The target was a histidine kinase from Bacillota, or possibly a single domain of it, with the sequence: MKELALHILDILHNSITAGATLVEVTVVEDTMEDVLEFSITDNGKGMSPEFVQKVIDPFTTSRTTRKVGLGIPLLKQAAEECGGGLSVESEVGVGTTVTARFVHSHIDRQPLGDMAETMHGVMTSFENVDFVYTHTVDGNTFSMDTREIKKILGGVPLNAPEVLLWLLEYLRDGENSVQIGGCSI

The starting design was a 64-residue minibinder: QPLSPEERFEFLRSAVRVLARQYRKEGGKASDETVEALIRDARENAKDPEGKTFKDYLAILKAQ

Co-folded model of the target and the binder:
């Protein structure tokens, strides 16, 4: 994959397939600790401990594990190659959290990529699912919650043409607001 | 978590600017003075969680 945002998109689709109604995406870049970490948390159906092991292990991949664990082994490999790792915490009836960590300055680390476009795409394609997106770079934070956005839209749907334009610009402005002078190396 | 008045203003100001730009591209008349007046209205409106929404500002601009 060319960027981490594409991995995140795969994990977001896992949450949708799990029947989630709320998906939380958190991206933290800490240049002092040299960490890039992201988590995707959903309130979908969840997984048993045995099934979690199957979705993490590429050698036990089945049609069922591919359907609910899209891209997990690839993301785990990408994180481990960059001095980090991947964890999955899940409970049946509660939901799932996928966390990936990278050494921020690692020379082989893929760029984070276009998170504004990624979040715009899922928010507008899965209008009946709510998303919370938070991106922190050192001391700067951008956060967006579609539940609150829907309230202030006053009943205009997220996929209305005027909202599509506004939402993408809002996400791009938010992403720009957390960038600190080339800290994303 | 509910939007603060400041977050609500930032949302509404952004919405007014984007909507006005789109309206102008479609041949509409929205002067800079009109846009600034709507932004001032959005600032006061943001103090009221039951105030004007994106939908309301869209309707105001389309009525220009």

The site was mostly helical. On the target, Ile149, Ile152, Leu153, Trp166 and Tyr170 offered a largely hydrophobic surface, accompanied by the acidic Glu148, Glu162 and Glu169 and by a loop carrying Gly154 and Val156. The binder met this surface with its first and third helices and with loop residues preceding each. All structures here were modeled, and every effect on binding is a prediction drawn from them, not a measurement. Each step made one mutation in the working design, the best obtained up to that point.

## Step 1: Phe54Ile

Phe54Ile, in the binder's third helix, was strongly disfavored by the calculation. Phenylalanine had lain against the target's Leu153, Glu162, Val163 and Trp166. Isoleucine preserved a backbone hydrogen bond to Ile152 and touched Ile152, Leu153 and Trp166, but fell short of Glu162 and Val163. Nearby, the binder's Ser14 lost its hydrogen bond to Trp166, while Phe11 and Ala15 gained contacts with Tyr170 and Trp166, respectively. In these surroundings the smaller side chain may have filled the space less well, and the starting design was retained.

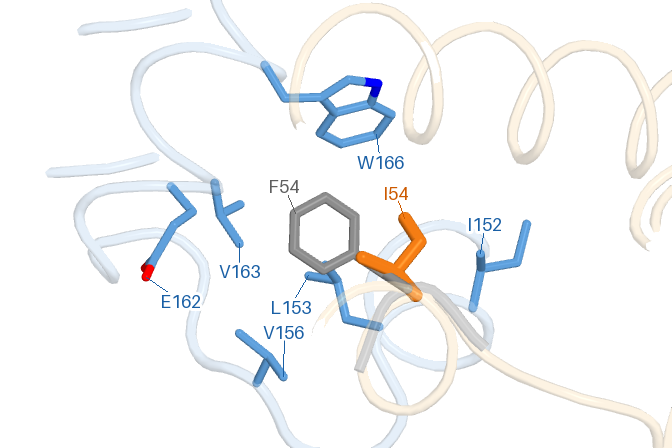
Phe54Ile, with the old side chain in gray, the new one in orange and target residues, including Ile152, Leu153, Val163 and Trp166, in blue. Only one of the repeated predictions is pictured each time, with dashes for its possible hydrogen bonds; the description keeps to bonds found in a majority of the models.

## Step 2: Lys55Tyr

Lys55Tyr made a much poorer predicted binder. The lysine, also in the third helix, had rested on Val156 of the target loop. The mutant could not be placed on the target with confidence, so no new contacts could explain the result. A rigid aromatic ring may have suited this loop less than a flexible, positively charged chain did. Lys55 was kept.

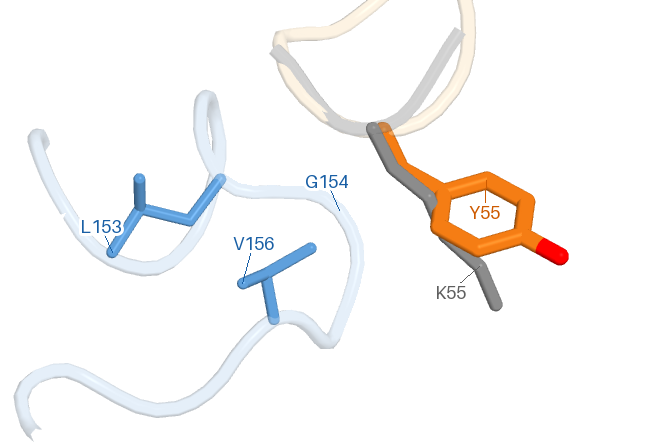
Lys55Tyr beside the target's Leu153, Gly154 and Val156.

## Step 3: Leu58Met

Predicted affinity rose with Leu58Met, which entered the working design. Both residues reached from the third helix to the target's Glu162, so the contacts alone did not account for the gain. Methionine is longer and unbranched, and it may have settled more easily against the nonpolar part of the glutamate side chain.

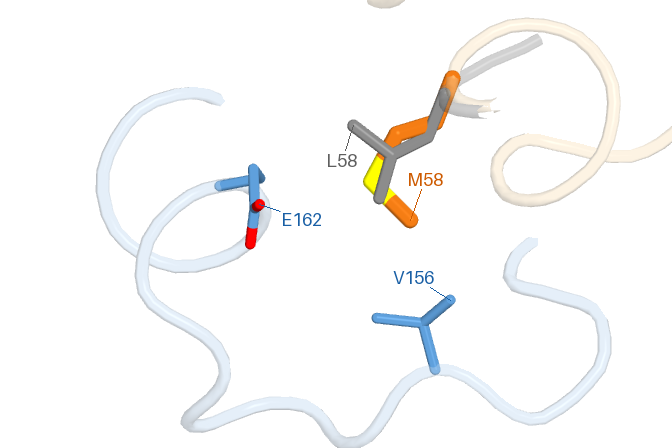
Leu58Met with the target's Val156 and Glu162.

## Step 4: Ser14His

Ser14His, in the first helix, was expected to hurt binding and was discarded. Serine had formed a hydrogen bond with the target's Trp166 and touched Tyr170. Histidine made neither interaction, lying instead against Trp166 and Glu169. Its stiff ring was possibly ill suited to making a polar contact at this spot.

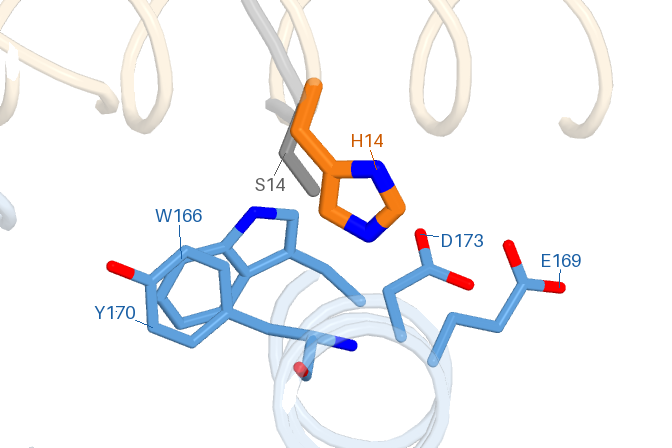
Ser14His near the target's Trp166, Glu169, Tyr170 and Asp173.

## Step 5: Phe11Leu

Phe11Leu was predicted to stabilize the complex and was carried forward alongside Met58. From the first helix, phenylalanine had contacted the target's Ile149, Ile152 and Trp166. Leucine kept Ile149 and Trp166, exchanged Ile152 for Tyr170, and formed a hydrogen bond to Trp166 through its backbone. The binder's Ala15 also came against Trp166, although Ser14 lost its bond to that residue and Thr53 lost touch with Ile152. A smaller hydrophobic side chain probably let the helix sit more snugly around the tryptophan.

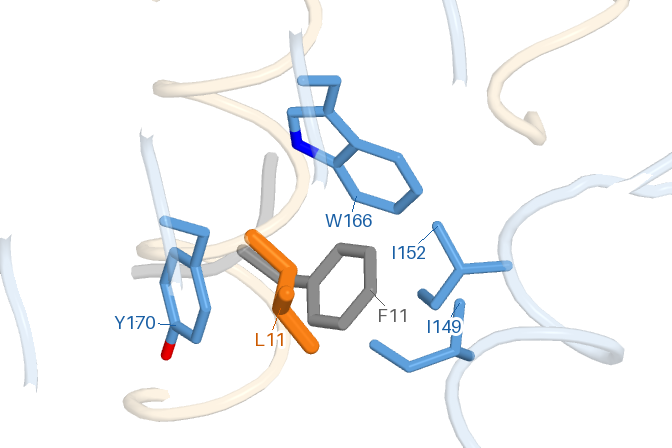
Phe11Leu among the target's Ile149, Ile152, Trp166 and Tyr170.

## Step 6: Leu12Gln

With Leu12Gln, predicted affinity fell sharply, and the mutation was dropped. Leucine, in the first helix, had covered the target's Ile152, whereas glutamine found no lasting partner. The binder's Arg8 also left Ile152, and Leu11 moved onto it while losing its backbone hydrogen bond. Ser14 regained Trp166 and Tyr170, evidently without making up the loss. A polar amide was probably a poor substitute for leucine against a purely hydrocarbon side chain.

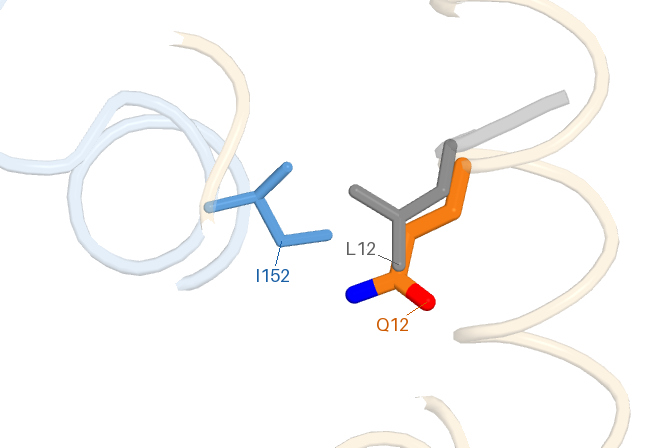
Leu12Gln next to the target's Ile152.

## Step 7: Phe54Tyr

Phe54Tyr was predicted to destabilize the complex severely and was not kept. The backbone bond to the target's Ile152 and the contact with Leu153 survived, but the ring left Glu162, Val163 and Trp166 for Gly154 and Val156. The whole binder shifted: its Leu3 moved from Glu148 to Trp166 and Tyr170, its Gln1 reached Ser143, and its Leu11 lost both Tyr170 and the bond to Trp166. The added hydroxyl apparently could not be accommodated in the tight, largely nonpolar space that phenylalanine had occupied.

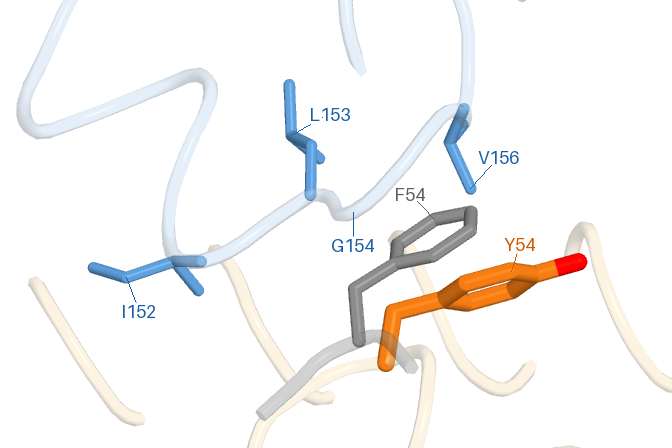
Phe54Tyr with the target's Ile152, Leu153, Gly154 and Val156, the old binder being superimposed on the new pose.

## Step 8: Leu3His

Leu3His left predicted affinity essentially unchanged, so leucine stayed. In the binder's N-terminal loop, Leu3 had touched the target's Glu148 and Ile152, and histidine retained only Glu148. Elsewhere, the hydrogen bond to Trp166 passed from the binder's Leu11 to Ser14, which also met Tyr170, and Val18 gained Glu169. The hydrophobic contact from this loop appeared to contribute little.

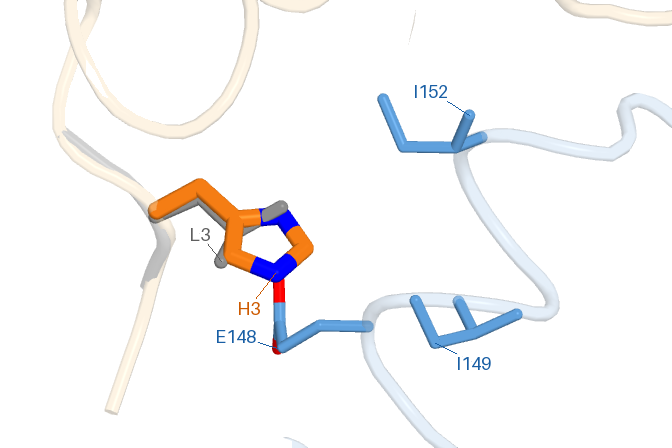
Leu3His with the target's Glu148, Ile149 and Ile152.

## Step 9: Arg8Tyr

The calculation weighed heavily against Arg8Tyr, and the working design kept its arginine. Both side chains lay on the target's Ile152 from the first helix. With tyrosine, the binder's Leu3 lost Ile152, while Leu11 gained it and gave up its bond to Trp166. These modest changes did not explain so large a penalty. The loss of positive charge near an acidic surface, or the bulk of the ring, may have been responsible.

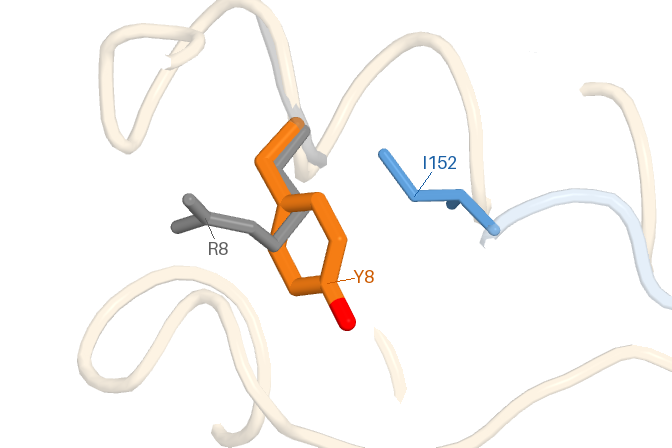
Arg8Tyr against the target's Ile152, with the old binder overlaid on the new pose.

## Step 10: Lys62Asn

Lys62Asn was neither favored nor disfavored by the calculation and was not adopted. Lysine, near the end of the third helix, had formed a salt bridge with the target's Glu162. The shorter, neutral asparagine made no persistent contact. Exposed ion pairs often yield little net energy because water competes for both charges, which may have been the case here.

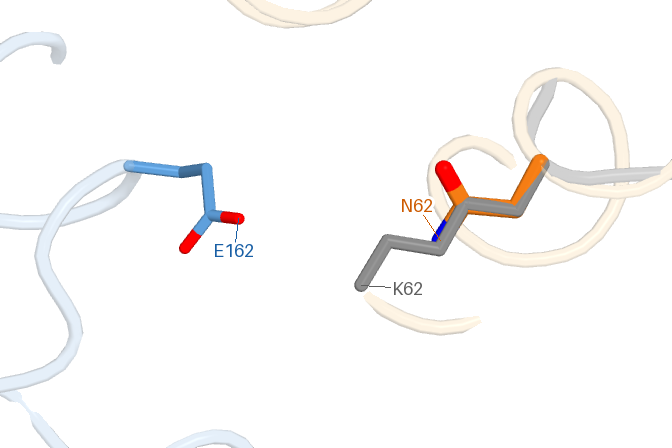
Lys62Asn opposite the target's Glu162.

## Step 11: Leu3Phe

Leu3Phe gave about as good a predicted binder as the working design, which remained as it was. Phenylalanine kept the target's Glu148 and Ile152 and added Ile149. The binder's Met58 gained Val156, but Leu12 lost Ile152. Together with the histidine result, this suggested a tolerant position at the rim of the interface, where extra hydrophobic surface brought no net benefit.

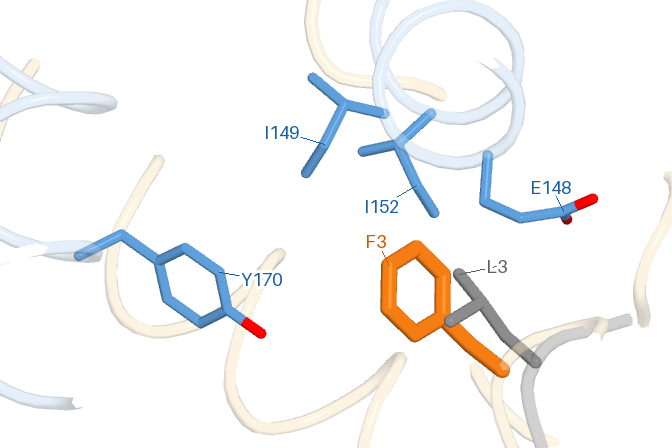
Leu3Phe with the target's Glu148, Ile149, Ile152 and Tyr170.

## Step 12: Lys55Arg

Predicted affinity held steady with Lys55Arg, and lysine was retained. By this stage Lys55 rested on the target's Val156 and formed a backbone-to-backbone hydrogen bond with Leu153. Arginine bonded instead to the backbone of Gly154 and Gly155 and lay along Gly155 and Val156. Unlike tyrosine, both basic residues were tolerated, suggesting that a long, flexible, positive side chain suited this loop.

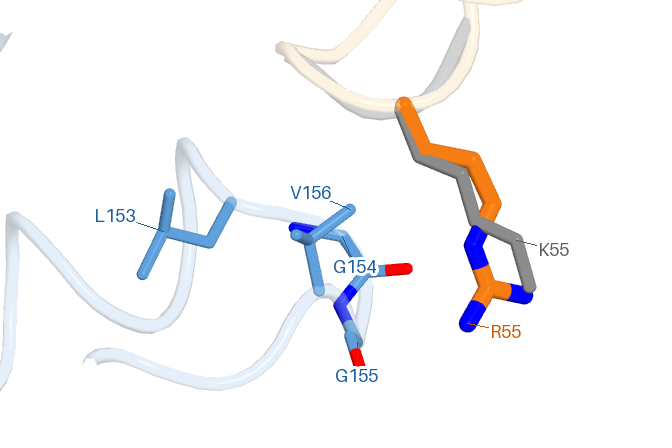
Lys55Arg along the target's Leu153, Gly154, Gly155 and Val156.

## Step 13: Met58Val

Met58Val was expected to hurt binding considerably and was rejected. Methionine had only grazed the target's Val156 and Glu162, and valine held on to neither. The binder's Leu3 also lost Ile152, while Ser14 recovered its bond to Trp166. Such light contacts hardly explained the size of the effect. The order of methionine, then leucine, then valine was consistent with a need for reach, and valine's branching close to the backbone may also have weakened the third helix.

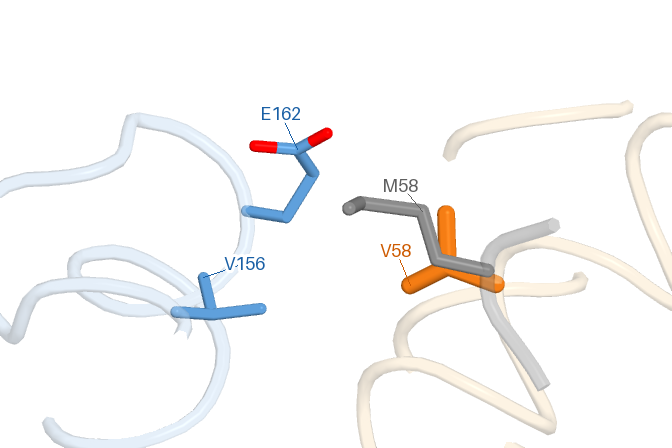
Met58Val facing the target's Val156 and Glu162.

## Step 14: Ser14Gln

Ser14Gln made no appreciable difference to predicted binding, and serine stayed. In the working design, serine only brushed the target's Trp166 and Tyr170. Glutamine lay against both and against Glu169, and it formed hydrogen bonds with Asp173 and the backbone of Glu169. The flexible amide seemed to fit where histidine's ring had not, but the cost of ordering it and stripping away its water may have canceled the value of the new bonds.

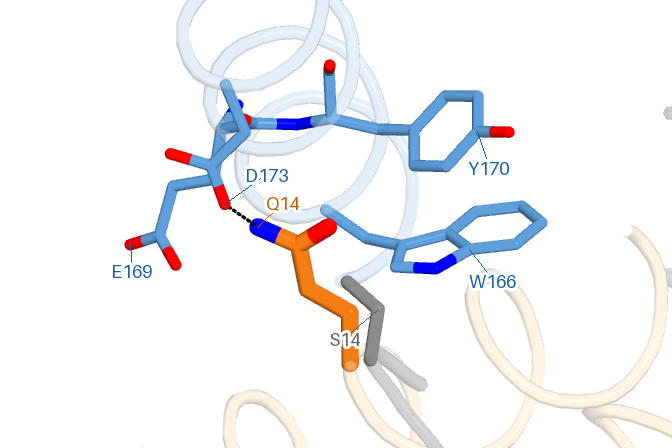
Ser14Gln with the target's Trp166, Glu169, Tyr170 and Asp173.

## Step 15: Arg21Met

The calculation was indifferent to Arg21Met, which was not carried forward. The mutation replaced a salt bridge between the first helix and the target's Glu169 with a glancing contact on Leu165. The hydrogen bond to Trp166 again passed from the binder's Leu11 to Ser14, which also touched Tyr170. As at position 62, the ion pair appeared dispensable.

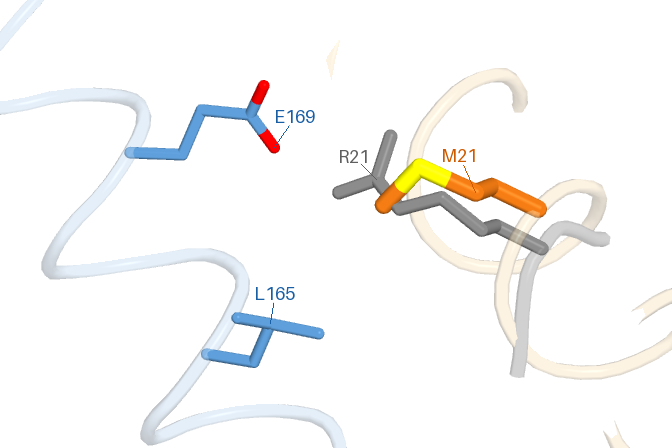
Arg21Met near the target's Leu165 and Glu169.

## Step 16: Glu10Gln

Glu10Gln was expected neither to help nor to hurt, and glutamate remained. Both side chains made only marginal contact with the target's Tyr170 from the first helix. Removing the negative charge probably mattered little because the residue had no close charged partner on the target.

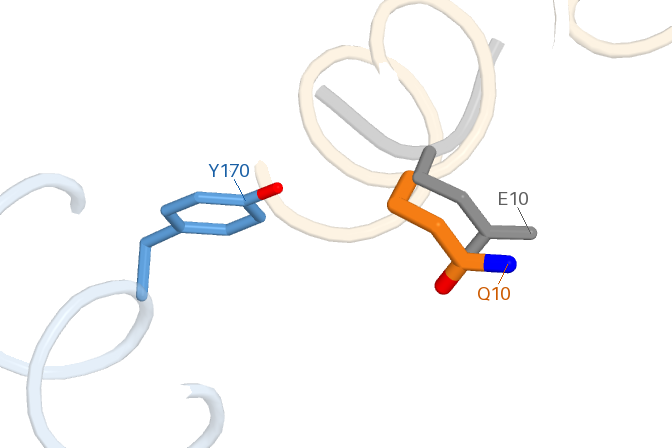
Glu10Gln beside the target's Tyr170.

## Step 17: Phe54Ile

Phe54Ile, now made in the presence of Leu11 and Met58, gave a better predicted binder and joined the working design. As in step 1, isoleucine kept the backbone bond to the target's Ile152, touched Ile152, Leu153 and Trp166, and relinquished Glu162 and Val163. This time, however, the binder's Ser14 gained a hydrogen bond to Trp166 and a contact with Tyr170. Leu11 gained Ile152 and lost its backbone bond, and Leu3 left Ile152.

Since the isoleucine's own contacts were the same on both occasions, the reversal presumably arose from its surroundings. Positions 11 and 54 both lay against Trp166, and leucine and isoleucine may have fitted together well there. Met58 had also been introduced in the meantime, however, so neither earlier mutation could be given sole credit.

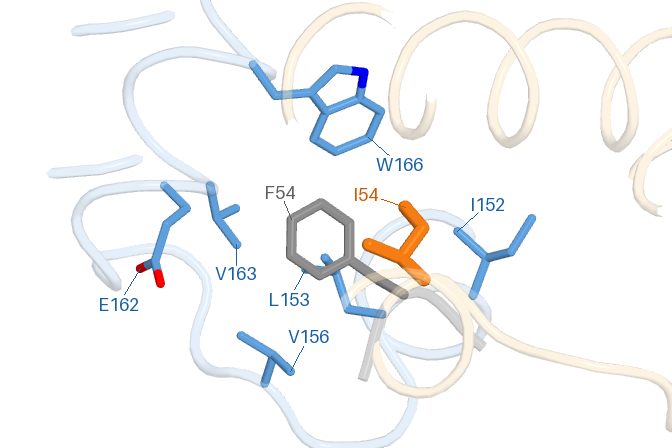
Phe54Ile with the target's Ile152, Leu153, Val156, Glu162, Val163 and Trp166.

## The final design

The best design overall combined Phe11Leu, Phe54Ile and Leu58Met. It was a far better predicted binder than the starting design, and its interface was modeled with confidence. Its sequence was: QPLSPEERFELLRSAVRVLARQYRKEGGKASDETVEALIRDARENAKDPEGKTIKDYMAILKAQ

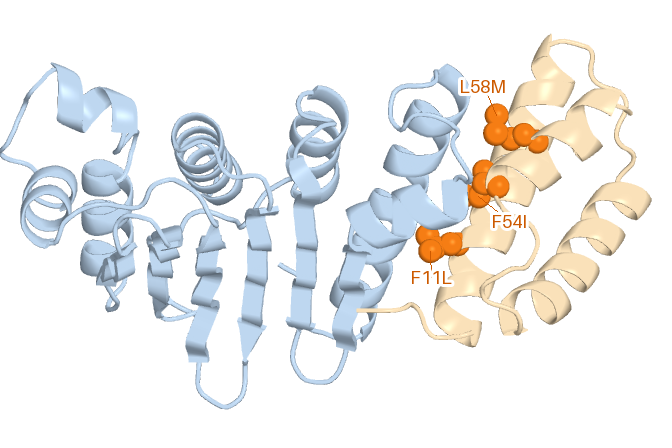
The final complex, with the target in pale blue, the binder in pale orange and the side chains that differ from the starting design as orange spheres.

## What the predictions favored at this site

The predictions favored close hydrophobic packing around the target's Ile152 and Trp166, carried by binder positions 11, 12 and 54 and anchored by the backbone hydrogen bond from position 54 to Ile152. Leucine was preferred to phenylalanine at 11 and to glutamine at 12. Position 54 called for a nonpolar side chain matched to its neighbors: phenylalanine in the starting design, but isoleucine once Leu11 and Met58 were present. Around this core, the calculation favored arginine at 8, lysine or arginine at 55 beside the target loop, and the long, unbranched methionine at 58 toward Val156 and Glu162. Position 14 accepted serine or glutamine.

The changes to avoid, by the same predictions, were tyrosine at 8, 54 or 55, glutamine at 12, valine at 58 and, less severely, histidine at 14. Positions 3 and 10 tolerated the substitutions tried, and the salt bridges from 21 and 62 could each be removed at no clear predicted cost. Added contacts at the rim brought no expected gain, whereas adjusting the fit of the hydrophobic side chains did.